A loop phenylalanine stands out at this site on the abasic site processing protein from Bdellovibrio, where both helices of an 84-residue minibinder meet it. All structures and effects described here come from computation, and none has been tested by experiment.

Target sequence: MMCARYGSADEFNLLIRTYHLKLPEVMVLPQEIIYPHTPAPVIVKGREGMGVRMMNYSLIPSWSDVRKPKFATYNARIEEVLNKPSWREPFKSRHCLVPVKFFIESVYEGPYAGHNIAIAAKDQHLLSAAGIWDSWTDRRTGEVVESVAILTGPPPEDVLAAGHDRCPIFLADAHWEEWLSAHKTAQQSVDFLKNTREVIEFSFTEREVLKNHSRQMSLFEDGE

Starting binder, the first baseline: GPFTDRSLTEDELWARYRREWTALDDEASAELEALLEAAEAAGTYEAWVEFWRQEHELHERVYEIENRLAAQWFAAHRERFGER

Folding the sequences together gives this model.
């Protein structure tokens, strides 16, 4: 199961406080839940510290023939990241942090079977997922679209027990600048993420019963 | 396999990877739509739980196929053009 949806920060001031943003522009944050192929705030290395950019959540490889690949490109598994052309080049040098208040999983077995669940830090702190990004240019219009994928790894025991077999790789603040700098080799970056992955005690909140929500996350959109 | 023609240039080999990746995306999406339609037609709680189980299995199968495709491309690329 892949982490397709998540809640970002509730308000822009939370991003400012969390990431110590300098001279930040006021921006309207998206609604509660970010879905694939919708705008998401991400944190990148700027000239004078960290900055915020809005990117398409679901990475569009720079080489894609289409604007919206229909299958999932919103998560990149760390175990395979160096071995897939979709991830290999972005992972080398285009790093970001993705602010996550909670992520949502549809579970079909375990104690929450038949429901969506929201997974958050038990102490409610804003999580920072390691991400990679790419820049795609529409050959027809010249439009440039920046897009992001969240890196995932094996689930910690509590996430596995809740019925999900993946989890985003979160980083504590001590590791943000090193990750964002992107100056390590690709293999060193893999090792860095494994060695510095934040250990989090999660809370699990049962949400709506499973139903036709996949159309809202849509692998299919008319007119594409 | 899709990379067996040894006369392909590096760009042509890459174009074949892109074509295969897009075809996998299209095929997986069509299969997912069929699963969704079946769940909608049944409309029960049990049908929706089964849909999410099948969706997970489809994603895992697609990951396996994509992994094999990438491995084949990297092997062909390394053999003919060296590591980049």
């Amino acid at each position: 199961m892949m982490c397709a949806r998540y809640g970002s920060a509730d308000e822009f001031n939370l991003l400012i406080r969390t990431y110590h943003l300098k001279l930040p522009e006021v921006m309207v944050l998206p609604q509660e839940i970010i879905y694939p192929h919708t705008p998401a705030p991400v944190i990148v290395k700027g000239r004078e510290g960290m900055g915020v950019r809005m990117m398409n959540y679901s990475l569009i490889p720079s080489w894609s023939d289409v604007r919206k690949p229909k299958f999932a490109t919103y998560n990149a598994r760390i175990e395979e990241v160096l071995n897939k052309p979709s991830w290999r080049e972005p992972f080398k040098s285009r790093h970001c942090l993705v602010p996550v208040k909670f992520f949502i999983e549809s579970v079909y077995e375990g104690p929450y079977a038949g429901h969506n669940i929201a997974i958050a830090a038990k102490d409610q702190h804003l999580l920072s997922a390691a991400g990679i990004w790419d820049s795609w240019t529409d050959r027809r219009t010249g439009e440039v679209v920046e897009s992001v994928a969240i890196l995932t790894g094996p689930p910690p025991e509590d996430v596995l027990a809740a019925g999900h077999d993946r989890c985003p790789i979160f980083l504590a603040d001590a590791h943000w600048e090193e990750w964002l700098s992107a100056h390590k080799t690709a293999q060193q970056s893999v090792d860095f993420l494994k060695n510095t992955r934040e250990v989090i005690e999660f809370s699990f909140t049962e949400r709506e019963v499973l139903k036709n929500h996949s159309r809202q996350m849509s692998l299919f959109e008319d007119g594409e | 396999g899709p990379f067996t023609d040894r006369s392909l240039t590096e760009d042509e080999l890459w174009a074949r990877y892109r074509r295969e990746w897009t075809a996998l995306d299209d095929e997986a999406s069509a299969e997912l739509e069929a699963l969704l339609e079946a769940a909608e037609a049944a409309g029960t709680y049990e049908a929706w739980v089964e849909f999410w189980r099948q969706e997970h299995e489809l994603h895992e199968r697609v990951y396996e196929i994509e992994n094999r495709l990438a491995a084949q491309w990297f092997a062909a690329h390394r053999e003919r053009f060296g590591e980049r």

## Round 1: positions 25 and 29

The binder takes Asp25Tyr and Ser29Phe. Asp25 touches target Pro69 and hydrogen-bonds to the backbone of Lys70 and Phe71, while Ser29 rests against target Lys70. The pair is predicted to be very harmful. No reliable pose emerges, perhaps because two added rings crowd this loop.

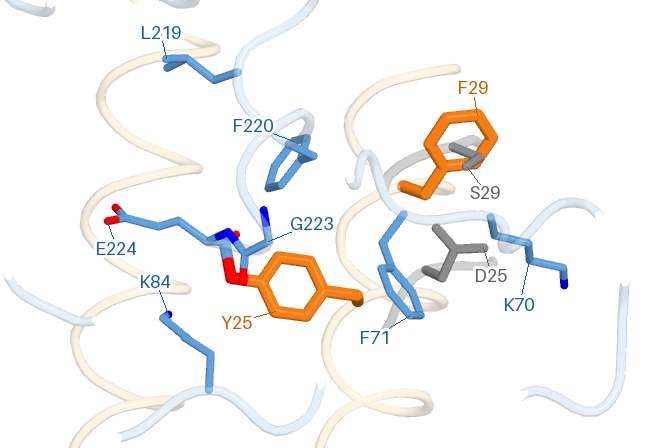
Asp25Tyr and Ser29Phe near target Lys70 and Phe71, with old side chains gray, new ones orange and target residues blue. The close-ups each come from a single predicted structure, whose polar contacts are dashed; some don't hold up in repeat predictions, and the text doesn't count them.

## Round 2: positions 14 and 17

Trp14Tyr and Tyr17Arg change two aromatics that lie against target Trp63 and Pro85. Predicted binding is severely impaired. The binder cannot be placed with confidence, suggesting that this nonpolar patch needs broad rings, though neither substitution is tested alone.

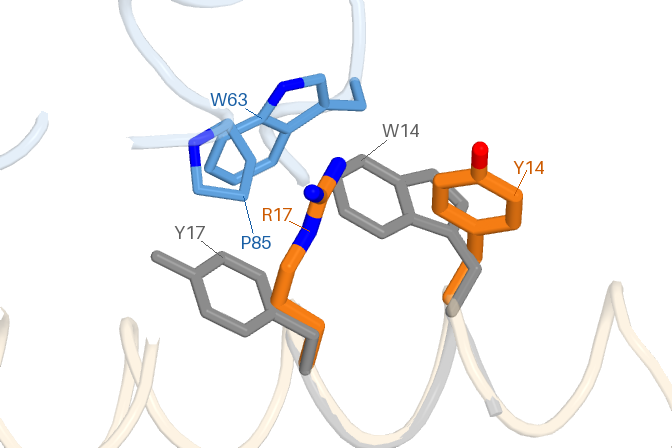
Trp14Tyr and Tyr17Arg, laid onto the earlier pose, beside target Trp63 and Pro85.

## Round 3: positions 33 and 62

Glu33Arg and Val62Pro replace residues touching target Phe220 and Phe71, respectively. Together they are predicted to impair binding greatly. The pose shifts and Arg33 finds no lasting partner. Pro62 still meets Phe71, but proline probably distorts the second helix.

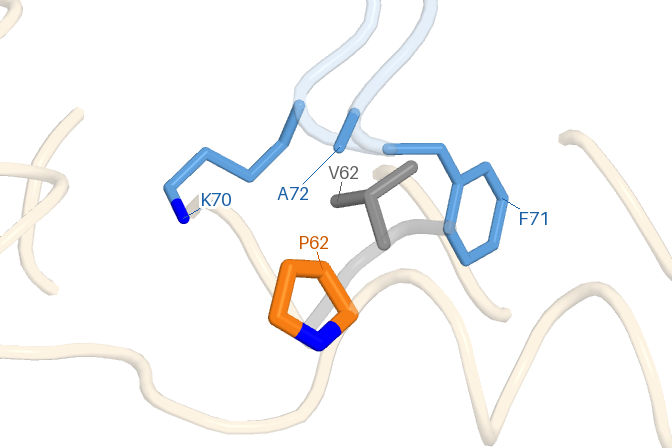
Val62Pro near target Lys70, Phe71 and Ala72, with the old binder laid onto the new pose.

## Round 4: positions 48 and 73

Trp48Tyr alters a ring lying along target Leu210, Lys211 and Asn212, and Trp73Val replaces one without a consistent contact. The pair is predicted to be harmless but no help, so the baseline stays. Tyr48 meets target Lys211 and Ser214, and Val73 grazes target Pro85. A smaller aromatic apparently suffices at 48.

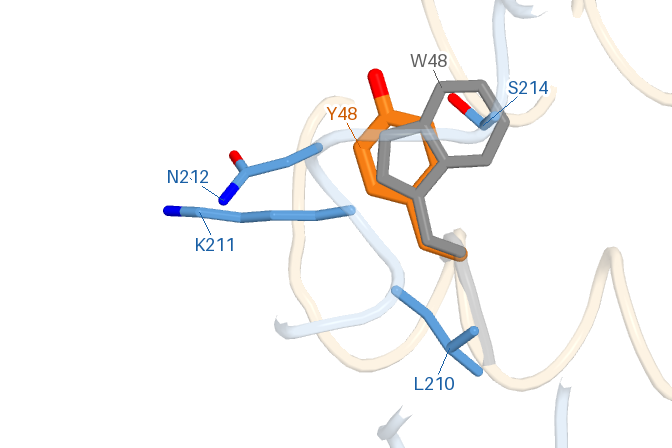
Trp48Tyr beside target Leu210, Lys211, Asn212 and Ser214.

## Round 5: positions 32 and 83

Leu32Ile comes with Glu83Tyr. Leu32 nestles against target Leu219 and Phe220, while Glu83 only brushes target Arg88. The predicted effect is very harmful. No dependable pose remains to explain it, although isoleucine's branching near the backbone may fit the helix poorly.

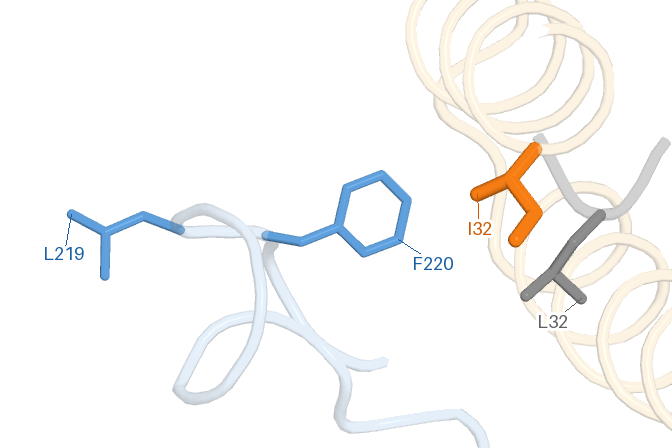
Leu32Ile beside target Leu219 and Phe220.

## Round 6: positions 29 and 49

Ser29Gly and Val49Ser trim residues that contact target Lys70 and Tyr108, respectively. This is predicted to improve binding, and both enter the baseline. Gly29 only skims Lys70, Ser49 meets target Val209, and binder Trp21 and Leu24 reach Phe71 as Ala28 leaves it. Extra room at 29 may let the helix settle differently against the loop.

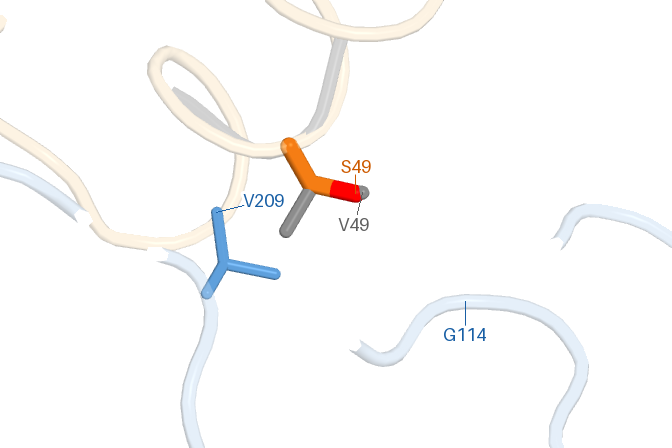
Val49Ser near target Gly114 and Val209, with the old binder laid onto the new pose.

## Round 7: positions 25 and 28

Asp25Phe replaces the side chain bonded to the backbone of target Lys70 and Phe71, and Ala28Gly shortens a residue now lacking a steady contact. Binding is predicted to be heavily impaired. Phe25 touches both loop residues, but the pose moves and binder Tyr17 loses target Trp63. Adjacent glycines at 28 and 29 may loosen the helix.

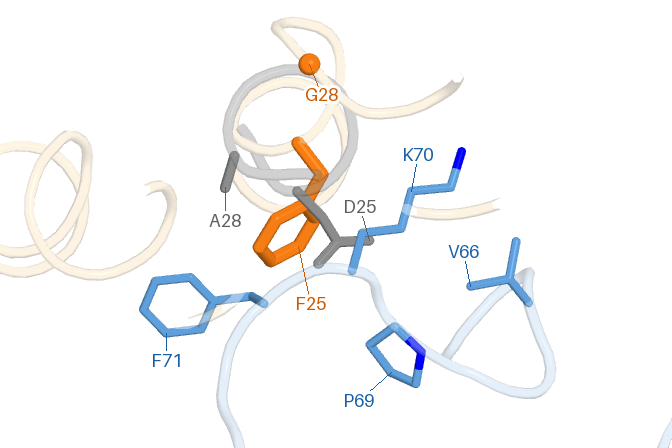
Asp25Phe and Ala28Gly near target Pro69, Lys70 and Phe71.

## Round 8: positions 25 and 49

Asp25Phe now accompanies Ser49Val. Asp25 holds the target's Lys70 and Phe71 backbone, and Ser49 touches target Val209. The combination is predicted to be helpful and becomes the baseline. Phe25 lies against target Phe71 and Thr73, the restored Val49 regains target Tyr108, and binder Ala28 returns to Phe71. Aromatic packing can apparently replace the hydrogen bonds in a suitable setting; the contrast with round 7 could reflect Ala28, Val49 or both.

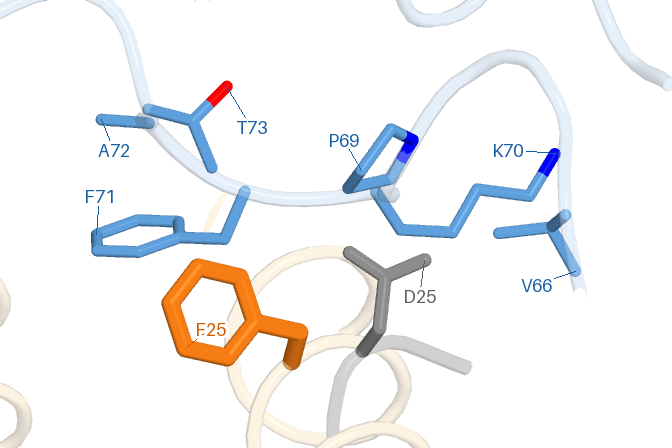
Asp25Phe beside the target loop from Pro69 to Thr73.

## Round 9: positions 18 and 29

The substitutions are Arg18Met and Gly29Gln. Arg18 leans on target Trp63 and forms a salt bridge with Asp65, while Gly29 grazes target Lys70 and Phe71. They are predicted to do great harm. No credible pose results, plausibly from the lost charge pair, added bulk at 29, or both.

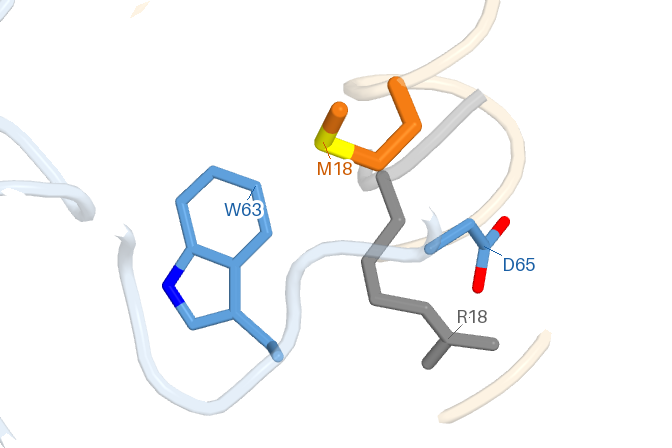
Arg18Met beside target Trp63 and Asp65.

## Round 10: positions 53 and 63

Arg53Ala shortens a side chain on target Tyr108, and Tyr63Arg replaces a ring on target Arg77 and Glu80. The pair is predicted to impair binding. Ala53 hardly reaches Tyr108. Arg63 pairs with Glu80 but sits near the positive Arg77, so repulsion and lost packing may outweigh the new salt bridge.

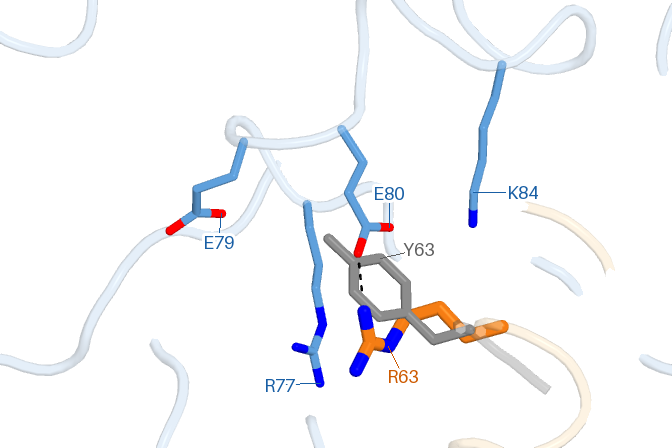
Tyr63Arg among target Arg77, Glu79, Glu80 and Lys84.

## Round 11: positions 28 and 62

Ala28Met and Val62Tyr enlarge two residues that touch target Phe71. The prediction is strongly harmful. Met28 keeps that contact, Tyr62 loses it, and binder His56 parts from target Asp165. Space around Phe71 seems too tight for both larger groups.

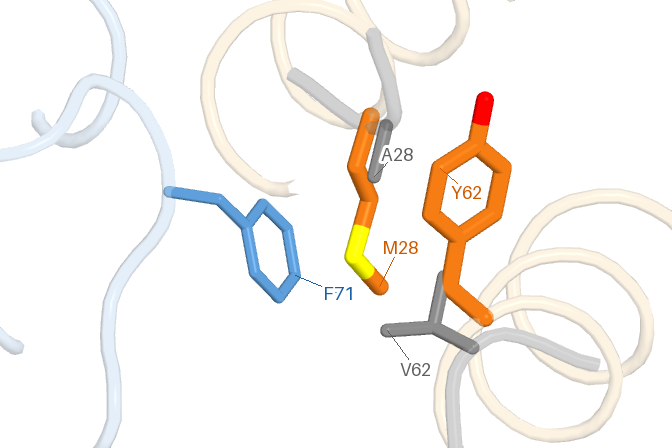
Ala28Met and Val62Tyr around target Phe71.

## Round 12: positions 25 and 59

Phe25Trp changes the ring on target Phe71 and Thr73, and His59Val the one on target Met2 and Phe71. These are predicted to impair binding sharply. Val59 keeps both partners, but Trp25 loses Thr73, and binder Arg18 and Trp21 lose polar links. The larger indole may displace the first helix.

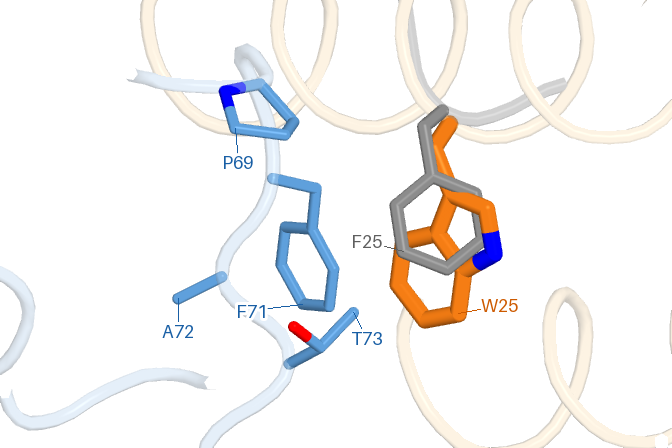
Phe25Trp near target Pro69, Phe71 and Thr73.

## Round 13: positions 18 and 74

Arg18Gln is paired with Phe74Met. Arg18 engages target Trp63 and Asp65, and Phe74 covers target Asn83, Pro85 and Arg88. Serious harm to binding is predicted. Gln18 keeps only Trp63 and Met74 only Asn83, so the salt bridge and the ring's breadth may both matter.

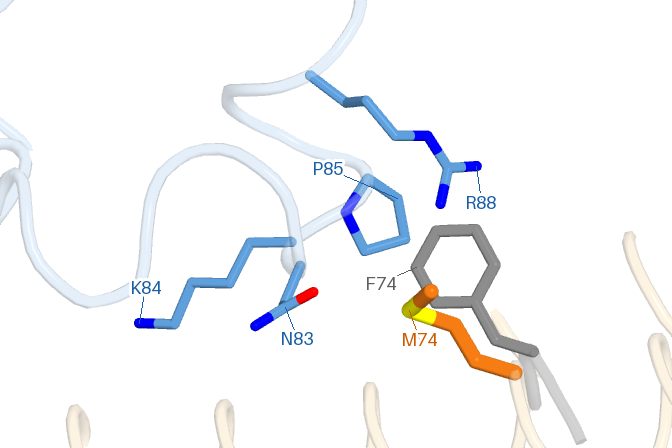
Phe74Met beside target Asn83, Pro85 and Arg88.

## Round 14: positions 51 and 53

Phe51Asp replaces a ring with no stable target contact in this baseline, and Arg53Lys alters a neighbor of target Tyr108. The variant is predicted to be badly impaired in binding. Neither new residue holds the target. Aspartate, which forms helices poorly, may unsettle the binder's own fold.

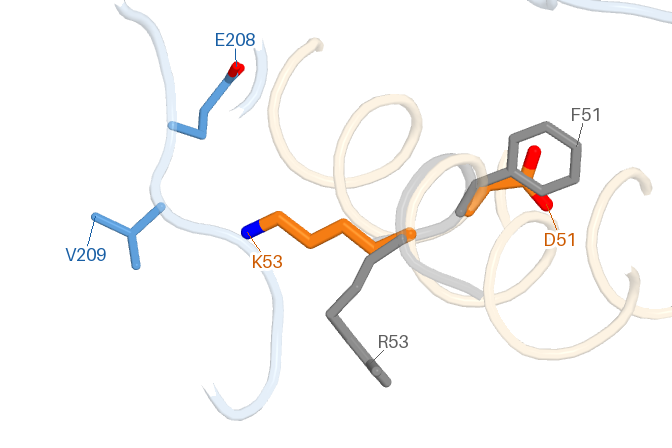
Phe51Asp and Arg53Lys with target Glu208 and Val209, the old binder laid onto the new pose.

## Round 15: positions 53 and 56

Arg53Lys is tried with His56Arg. Both old residues touch target Tyr108, and His56 hydrogen-bonds to it, to Asp165 and to the Met1 backbone. The change is predicted to be harmful. Both replacements still reach Tyr108, but Arg56 trades those bonds for a salt bridge with Asp165, probably a poorer fit than the compact histidine.

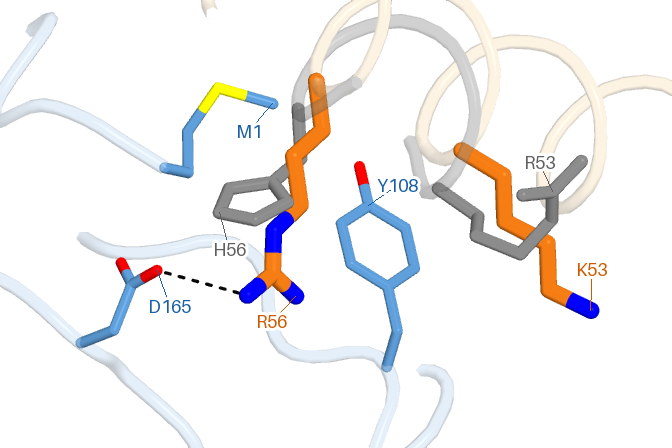
Arg53Lys and His56Arg near target Met1, Tyr108 and Asp165.

## Round 16: positions 45 and 59

Tyr45Pro removes a ring from target Gly114 and Val209, and His59Asp removes one from target Met2 and Phe71. Predicted binding is about unchanged, and the baseline stands. Pro45 has no lasting contact, while Asp59 forms a salt bridge with target Arg77 that may offset the lost packing.

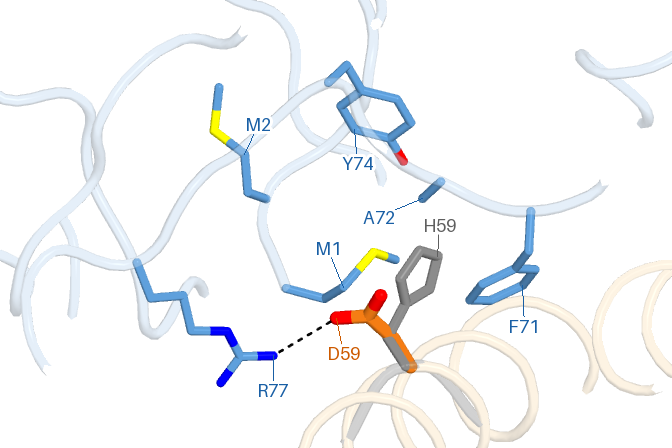
His59Asp near target Met2, Phe71 and Arg77.

## The resulting design

The best design is that of round 8. It differs from the start by Asp25Phe and Ser29Gly, has a confidently modelled interface, and is predicted to bind far better.

Its sequence: GPFTDRSLTEDELWARYRREWTALFDEAGAELEALLEAAEAAGTYEAWVEFWRQEHELHERVYEIENRLAAQWFAAHRERFGER

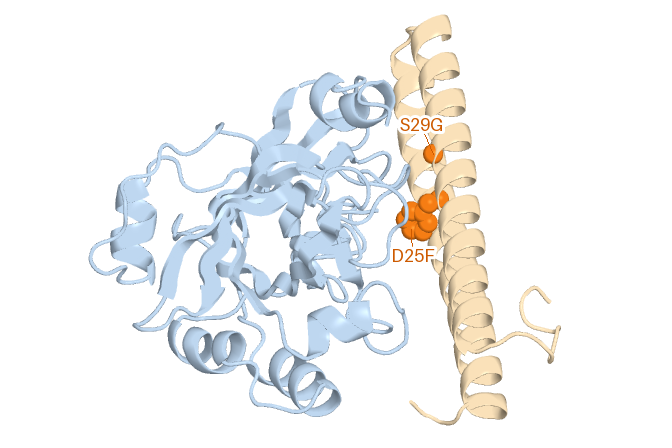
The whole complex, target pale blue and binder pale orange, with side chains that differ from the start as orange spheres.

## What the target wants

Because substitutions come in pairs, the preferences of single positions are inferences. The predictions favor a snug nonpolar surround for target Phe71: binder Phe25, Ala28, Leu32 and Val62, with glycine at 29. They also favor broad aromatics at binder 14, 17, 21 and 74 along the target's Trp63 and Pro85 patch.

Elsewhere, the favored binder keeps Arg18 for target Asp65, Arg53 and His56 around target Tyr108, and Tyr63 beside target Arg77. Binder positions 45, 48 and 73 appear more forgiving, and 59 may accept an acid. The predictions argue against bulk at 29, enlarging 28 and 62 together, a positive charge facing target Arg77, and likely helix disruptors such as Pro62, Asp51 or consecutive glycines.